# Tuning a minibinder against an Ehrlichia ruminantium integral membrane protein

The target is an integral membrane protein from Ehrlichia ruminantium.

Target sequence: MYNNIFLLIKLYDDKDSLPLSVRPYFESCINDVKHIQQKLNSRYEKFSYLIDVCKRTPDLYVGEELDYMLNQIECDIKKDEFSSLYICVENMRKALPNNLMLQEILLNIQYITCDLGYKVQECIYKLRVEQVESSSNKCVCF

Starting binder sequence: MSAFAKRIVSILQDEVRFFKRMEDETGSKKLKSLYRRLGLRASRLILRIIFAEDDSEEAVLRILQ

Predicted complex (target, then binder):
């Protein structure tokens, strides 16, 4: 998979393609996208590992602490990170509206980053299903 | 995750299974409550290790304190 942040950095470094007046703005947006992607990738790896641990240890007691953490991360993705990504992409697109190469790079960055966010949300769903199945197995009062 | 952190998580998984077995086997209500609490503690430690930003041996050992 191409690293579209790398392509955006190459566009930023090309002085003929990017006016000096917008370069600090571009640098800020590149850093924001990197941060969002790094956070989502780290979460995906950690949640994937936790899903595996839960499968090997069905008796794992992680209830309220896990629920709190999953709710916070899901909220951060939906209300903060996706909104920040949209704002960053839109601001860069508006700064150079006639640069078709930039528009293609930005759409790809948005698509890849949203797909990673979706993968993290899928992990959250799997962890919630694992908790429900574990609770049903332990609650036999019915 | 570091190899050390993974080994500690594996040990804690064994502890969860052990305390669950002890909870199930004892007839004592007091001991059942104790073993449940110990299993819960081991489970919380697993979660904290997996989501720690720093997975160095020193950081993992600090979590276990």
């Amino acid at each position: 998979m191409y690293n579209n942040i790398f392509l955006l950095i190459k566009l930023y470094d090309d002085k003929d393609s990017l006016p000096l007046s917008v370069r600090p703005y571009f640098e800020s947006c590149i850093n924001d996208v990197k941060h969002i992607q790094q956070k989502l990738n780290s979460r995906y790896e950690k949640f994937s590992y936790l899903i595996d641990v839960c499968k090997r240890t069905p008796d794992l007691y992680v209830g309220e602490e896990l629920d709190y953490m999953l709710n916070q991360i899901e909220c951060d993705i939906k209300k903060d990170e996706f909104s920040s990504l949209y704002i960053c992409v839109e601001n860069m697109r508006k700064a150079l509206p006639n640069n078709l190469m930039l528009q293609e790079i930005l759409l790809n960055i948005q698509y890849i980053t949203c797909d990673l966010g979706y993968k993290v949300q899928e992990c959250i769903y799997k962890l919630r299903v694992e908790q429900v199945e574990s609770s049903s197995n332990k609650c036999v009062c019915f | 995750m570091s190899a050390f952190a993974k080994r500690i998580v594996s040990i804690l998984q064994d502890e969860v299974r052990f305390f669950k077995r002890m909870e199930d086997e004892t007839g004592s209500k007091k001991l059942k409550s104790l073993y449940r609490r110990l299993g819960l503690r081991a489970s919380r430690l697993i979660l904290r290790i997996i989501f720690a930003e720093d997975d160095s041996e020193e950081a993992v050992l600090r979590i276990l304190q």

All structures and binding effects here are computed, not measured.

## Candidate 1: Gly39Glu, Glu53Arg

Binder Gly39, in helix 2, has no stable target contact, and loop residue Glu53 only grazes target Lys46. The prediction for this pair against the target: strongly unfavorable.

No reliable binding pose emerges, so contacts cannot explain the loss. Both mutations alter charge, and Arg53 might repel target Lys46, but either could be responsible. The starting design remains the parent sequence.

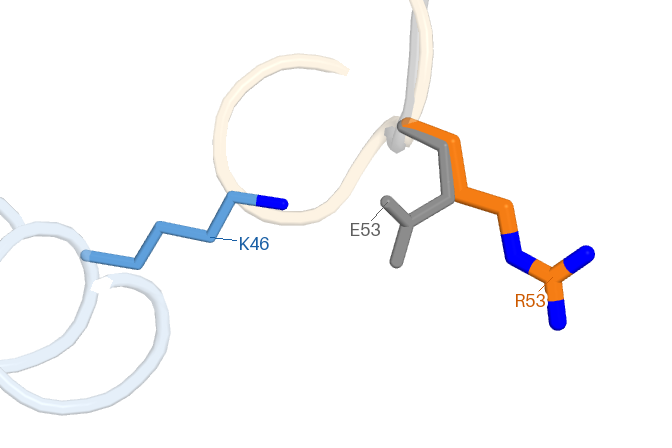
Glu53Arg beside target Lys46, with the old side chain in gray, the new one in orange and the target in blue. The close-ups each come from a single predicted structure, whose polar contacts are dashed; some don't hold up in repeat predictions, and the text doesn't count them.

## Candidate 2: Ile50Arg, Phe51Val

In binder helix 2, Ile50 rests against target Lys46, Tyr49 and Leu50, and Phe51 against target Lys46, Phe47, Leu50 and Met69. This form is predicted to perform far worse than the parent sequence.

The binder cannot be placed with confidence. Putting a charge into a largely hydrophobic patch while shrinking the neighboring side chain probably spoils the packing. Both mutations are dropped.

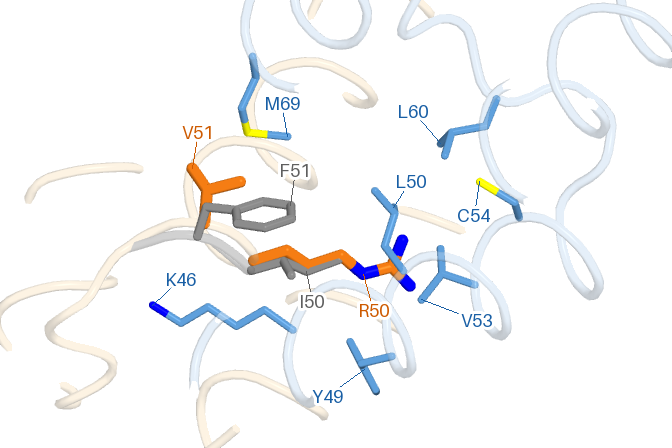
Ile50Arg and Phe51Val overlaid on the parent pose, near target Lys46, Tyr49, Leu50 and Met69.

## Candidate 3: Lys20Gln

Lys20, in binder helix 1, lies against target Asp59. Computed for Lys20Gln: much weaker binding to the target.

There is no trustworthy pose to inspect, but this time a single mutation is responsible. Glutamine is polar but neutral, so a reasonable inference is that the positive charge near Asp59 matters. Lys20 stays.

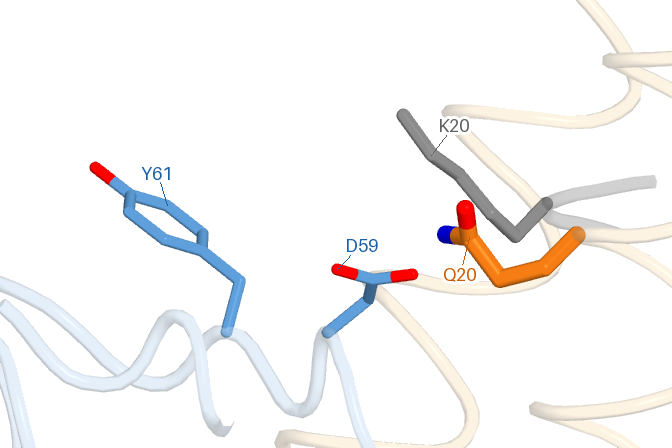
Lys20Gln with target Asp59 and Tyr61.

## Candidate 4: Leu40Phe, Phe51Trp

Both helix 2 side chains grow. Binder Leu40 contacts target Tyr61, while Phe51 covers target Lys46, Phe47, Leu50 and Met69. Placed in the parent sequence, the pair seems unfavorable to predicted binding.

Phe40 keeps Tyr61 and adds target Phe142. Trp51 trades target Leu50 for Ile73, and binder Lys6 loses target Tyr49. The larger rings may shift how the binder sits, so reaching new residues need not mean a better fit. Neither is kept.

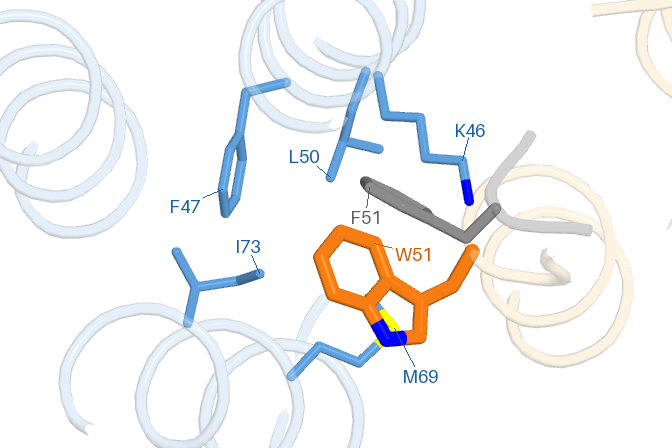
Phe51Trp among target Lys46, Phe47, Leu50, Met69 and Ile73.

## Candidate 5: Leu47His, Phe51Met

Binder Leu47 nestles against target Leu50, Glu65 and Leu66, one helical turn from Phe51 and its patch around target Phe47 and Met69. Given these mutations, the model expects sharply diminished binding.

It finds no convincing pose. A polar histidine may be a poor match for the two target leucines, though its effect is not separated from that of Met51. The parent sequence stands.

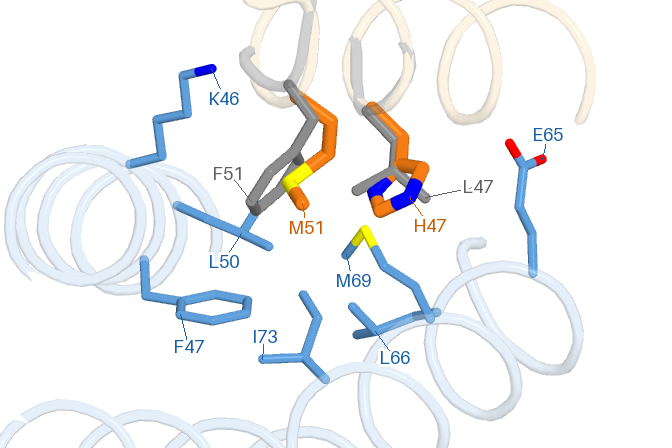
Leu47His and Phe51Met overlaid on the parent pose, near target Phe47, Leu50, Glu65, Leu66 and Met69.

## Candidate 6: Ile50Leu, Phe51Met

Binder Ile50 and Phe51, which together cover target Lys46, Phe47, Tyr49, Leu50 and Met69, both receive hydrophobic replacements. Predicted effect on binding to the target: essentially none.

Leu50 retains target Tyr49 and Leu50, and Met51 meets target Phe47, Met69, Leu70 and Ile73. Elsewhere, binder Met1 gains a backbone hydrogen bond to target Glu45, while binder Glu53 gains one to target Lys46 and a salt bridge to target Lys39. The patch apparently accepts other hydrophobic shapes, which makes His47 the likelier culprit in candidate 5. The pair is not carried forward.

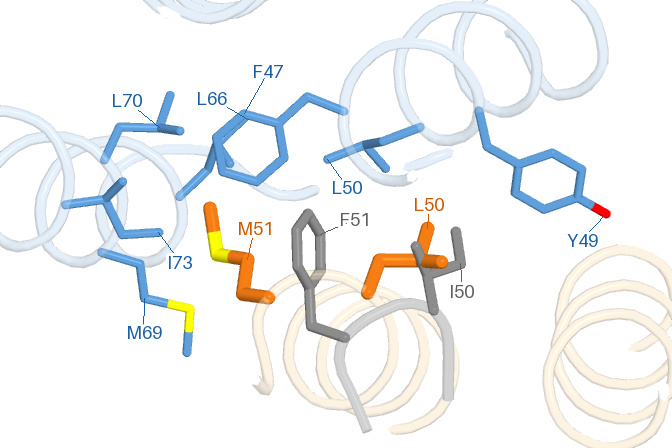
Ile50Leu and Phe51Met with target Phe47, Tyr49, Leu50, Met69, Leu70 and Ile73.

## Candidate 7: Lys6Arg, Val16Arg, Glu23Lys, Ile50Leu

In binder helix 1, Lys6 touches target Tyr49, Val16 fits against target Thr57, Asp59 and Leu60, and Glu23 has no lasting contact. In helix 2, Ile50 meets target Lys46, Tyr49 and Leu50. Against the target, this form is predicted to do far worse than the parent sequence.

No dependable pose results, and all four are discarded. Ile50Leu is tolerated in candidate 6, so suspicion falls on the others, perhaps most on the long, charged Arg16 replacing a compact valine.

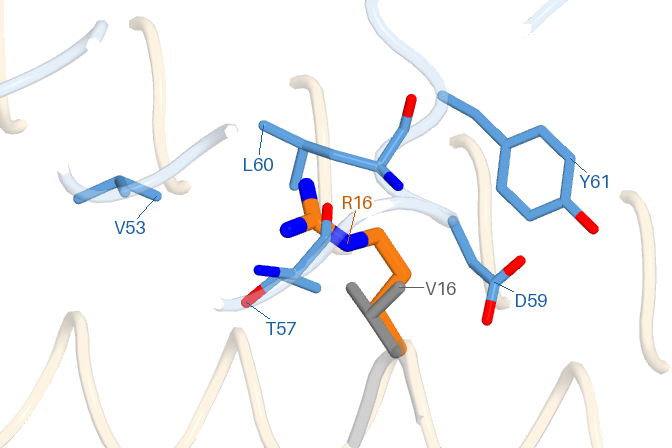
Val16Arg overlaid on the parent pose, near target Thr57, Asp59 and Leu60.

## Candidate 8: Met1Leu, Val16Asn, Arg17Asn, Glu53Met

In the binder's loops, Met1 contacts target Tyr49 and Glu53 brushes target Lys46. Binder Val16 sits against target Thr57, Asp59 and Leu60, while Arg17 hydrogen-bonds to target Thr57 and the Arg56 backbone. Computed for this set: weaker binding.

The pose is uncertain. Losing valine's nonpolar surface or arginine's reach could contribute, but the four effects cannot be separated. None is kept.

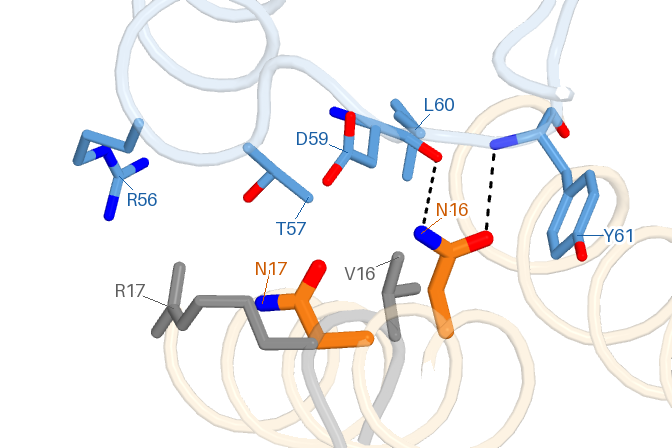
Val16Asn and Arg17Asn with target Arg56, Thr57, Asp59 and Leu60.

## Candidate 9: Ser10Asn, Gly39Arg

Neither Ser10 in binder helix 1 nor Gly39 in helix 2 consistently touches the target. In the parent sequence, these mutations appear favorable to predicted binding.

Arg39 hydrogen-bonds to the backbone of target Asp59, while Asn10 only skims target Tyr49 and Arg56. Target Leu60 now contacts binder Ile46 instead of Val16. Arg39 is the more plausible contributor, though it is not tested alone: a positive donor should suit the surroundings of Asp59, where candidate 1's glutamate might be repelled. Both mutations enter the parent sequence.

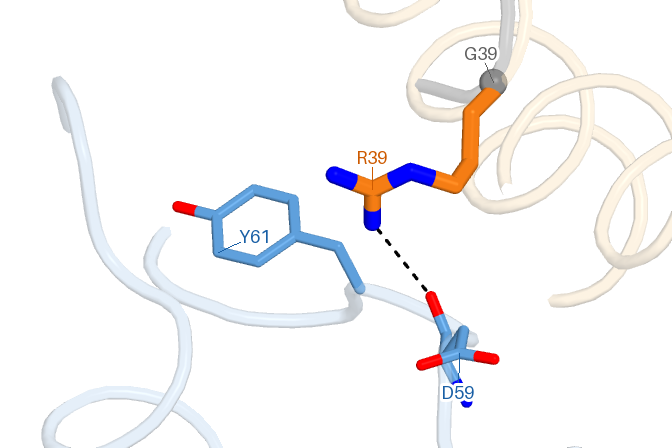
Gly39Arg with target Asp59 and Tyr61.

## Candidate 10: Leu40His

Binder Leu40, next to Arg39, leans on target Tyr61. Given Leu40His, the model expects improved binding.

His40 contacts the same tyrosine, so no new partner explains the gain. Possibly this spot prefers a side chain that can lie against an aromatic ring while remaining polar, unlike leucine or the earlier phenylalanine. His40 is carried forward.

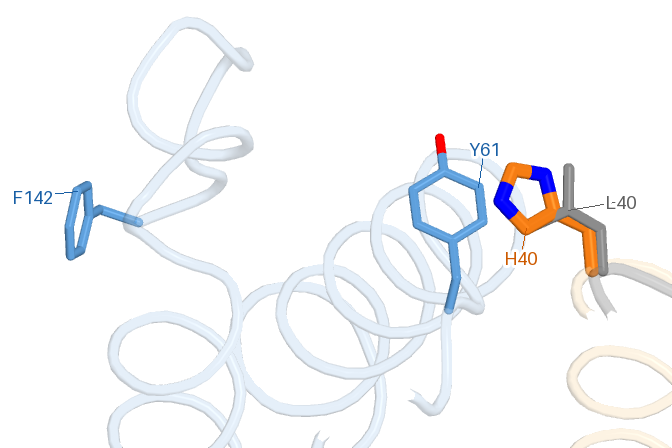
Leu40His with target Tyr61 and Phe142.

## Candidate 11: Asn10His, Gln13Met, Arg17Asn, Phe51Met

In the current parent sequence, Asn10 grazes target Arg56, and Gln13 contacts target Val53. Binder Gln13 and Arg17 both hydrogen-bond to target Arg56 and Thr57, while Phe51 covers target Lys46, Phe47, Leu50 and Met69. This form is predicted to perform better than the parent sequence.

Met13 lies against Val53 and Arg56, whereas His10 and Asn17 make only glancing contact. Met51 keeps target Lys46, Phe47 and Met69 and adds a backbone hydrogen bond to Lys46. Binder Arg48 settles against target Glu65, and Lys6 leaves target Tyr49. Flexible hydrophobic packing may outweigh the lost hydrogen bonds, but no single mutation can claim the credit. All four are adopted.

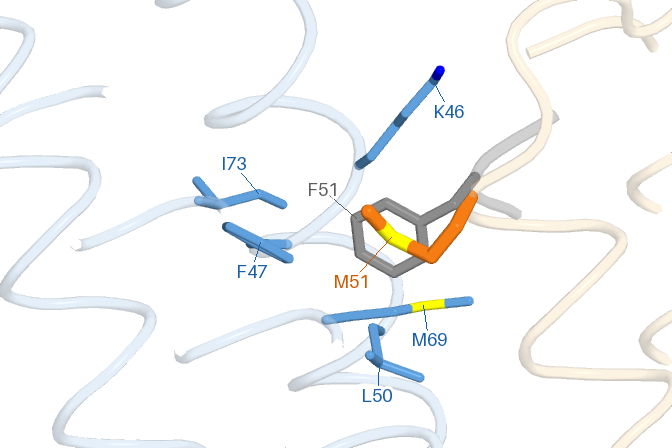
Phe51Met among target Lys46, Phe47, Leu50, Met69 and Ile73.

## Candidate 12: His40Arg

Binder His40 rests on target Tyr61. Computed for His40Arg: practically unaltered binding.

Arg40 keeps that contact. Both side chains end in a flat, polar group, which may be why they are interchangeable here. The parent sequence retains histidine.

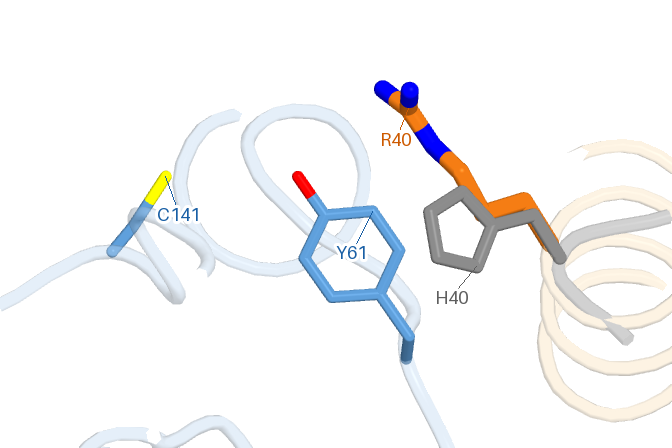
His40Arg with target Tyr61 and Cys141.

## Candidate 13: Val9Tyr, Ala52Ile

Val9, in binder helix 1, contacts target Tyr49, and loop residue Ala52 makes a backbone hydrogen bond to target Lys46. Placed in the parent sequence, the pair seems highly unfavorable to modelled binding.

Ile52 preserves the hydrogen bond. Tyr9 only brushes target Tyr49, Val53 and Arg56, and binder Val16 loses target Thr57. The tyrosine may be too bulky to let helix 1 sit close, although Ile52 could also contribute. Both are dropped.

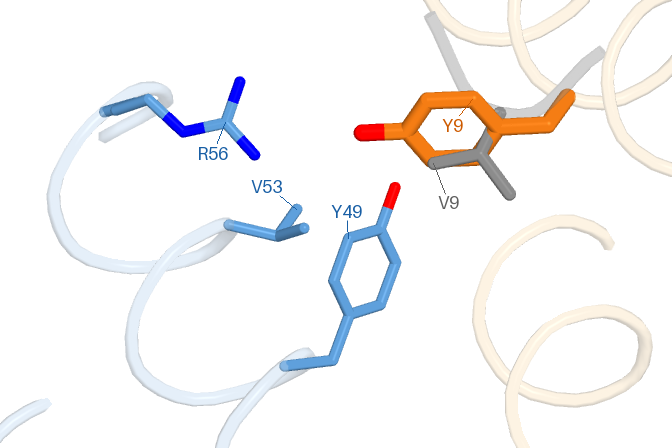
Val9Tyr with target Tyr49, Val53 and Arg56.

## Candidate 14: Met13Gln, Ile50Tyr

Binder Met13 touches target Val53 and Arg56, while Ile50 now sits among target Lys46, Tyr49, Leu50 and Val53. With these mutations, expected binding is greatly diminished.

No credible pose is found. Glutamine at position 13 is compatible with earlier parent sequences, so the likelier problem is a large, hydroxyl-bearing ring crowding isoleucine's site. The parent sequence is unchanged.

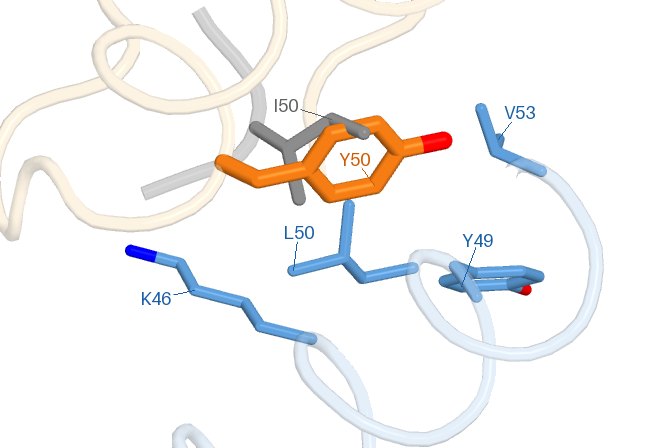
Ile50Tyr among target Lys46, Tyr49, Leu50 and Val53.

## Candidate 15: Arg39Met, Leu47Gln

Binder Arg39 hydrogen-bonds to the target Asp59 backbone, and Leu47 now contacts target Val62, Glu65, Leu66 and Met69. The prediction for this pair against the target: unfavorable.

Met39 hardly reaches Asp59, and Gln47 exchanges leucine's packing for a hydrogen bond to the target Tyr61 backbone. Binder Met51 also loses its backbone bond to target Lys46. The new polar contact probably fails to repay these losses. Neither mutation is kept.

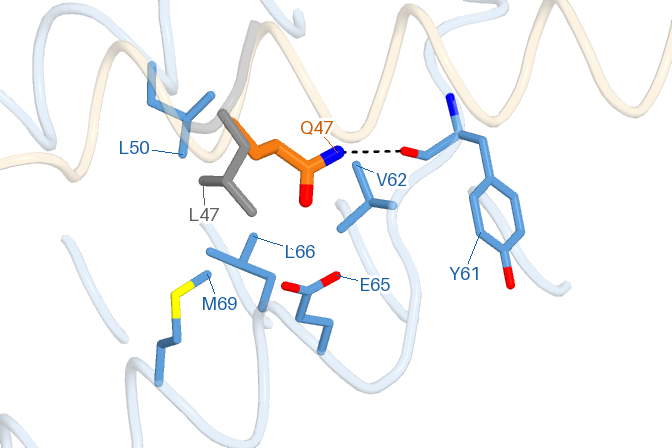
Leu47Gln with target Tyr61, Val62, Glu65, Leu66 and Met69.

## Candidate 16: His40Thr, Ser43Trp

In binder helix 2, His40 contacts target Tyr61, while Ser43 tucks against target Leu60 and Tyr61 and hydrogen-bonds to the latter's backbone. This form is predicted to perform far worse than the parent sequence.

Thr40 holds no stable contact. Trp43 reaches target Leu50, Cys54, Leu60 and Val62, but the hydrogen bond is gone. Although binder Arg44 gains a salt bridge to target Glu65, binder Val16, Ile46 and Leu47 lose target Asp59, Leu60 and Val62, respectively. Tryptophan may act as a wedge, and threonine may be too short to reach Tyr61. Both are discarded.

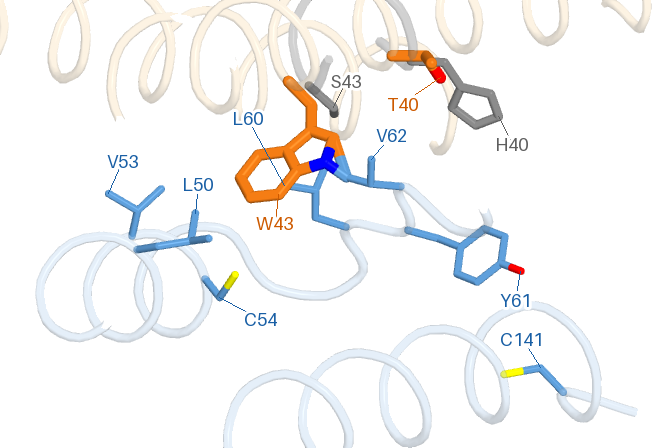
His40Thr and Ser43Trp with target Leu50, Cys54, Leu60, Tyr61 and Val62.

## What the predictions favor

The best design is candidate 11, predicted to bind far better than the start. It carries Ser10His, Gln13Met, Arg17Asn, Gly39Arg, Leu40His and Phe51Met.

Final binder sequence: MSAFAKRIVHILMDEVNFFKRMEDETGSKKLKSLYRRLRHRASRLILRIIMAEDDSEEAVLRILQ

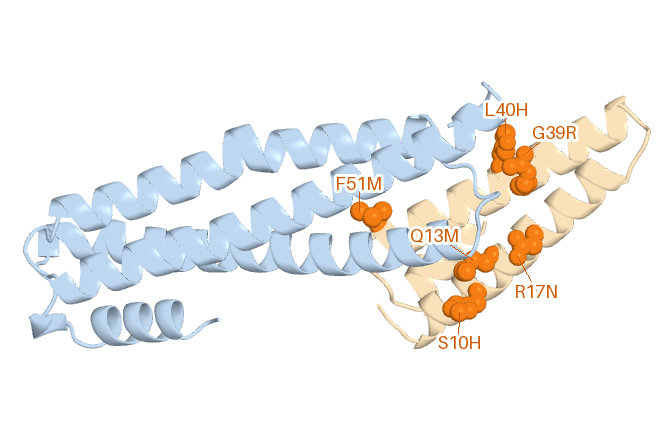
The whole final complex, with the target in pale blue, the binder in pale orange and side chains that differ from the start as orange spheres.

The predictions favor medium-sized hydrophobic side chains against the target's helices. Binder Leu47, Ile50 and Met51 cover the patch around target Phe47, Tyr49, Leu50, Leu66 and Met69, with leucine apparently tolerated at binder position 50 and phenylalanine at 51. From helix 1, a compact Val9 and a flexible Met13 meet target Tyr49 and Val53.

Along the target loop from Thr57 to Tyr61, the favored chemistry is more polar: positive Lys20 and Arg39 near target Asp59, histidine or arginine at position 40 against target Tyr61, and a small Ser43 bonding to that tyrosine's backbone. Binder Val16 and Ile46 add nonpolar support, while farther along, Arg48 pairs with target Glu65 and the Ala52 backbone with target Lys46.

The predictions argue most directly against trading Lys20 for neutral glutamine. With less certainty, because the mutations come in combinations, they also disfavor bulky rings at binder positions 9, 43 and 50, tryptophan at 51, polar or charged side chains at 16, 47 and 50, and an acid at 39.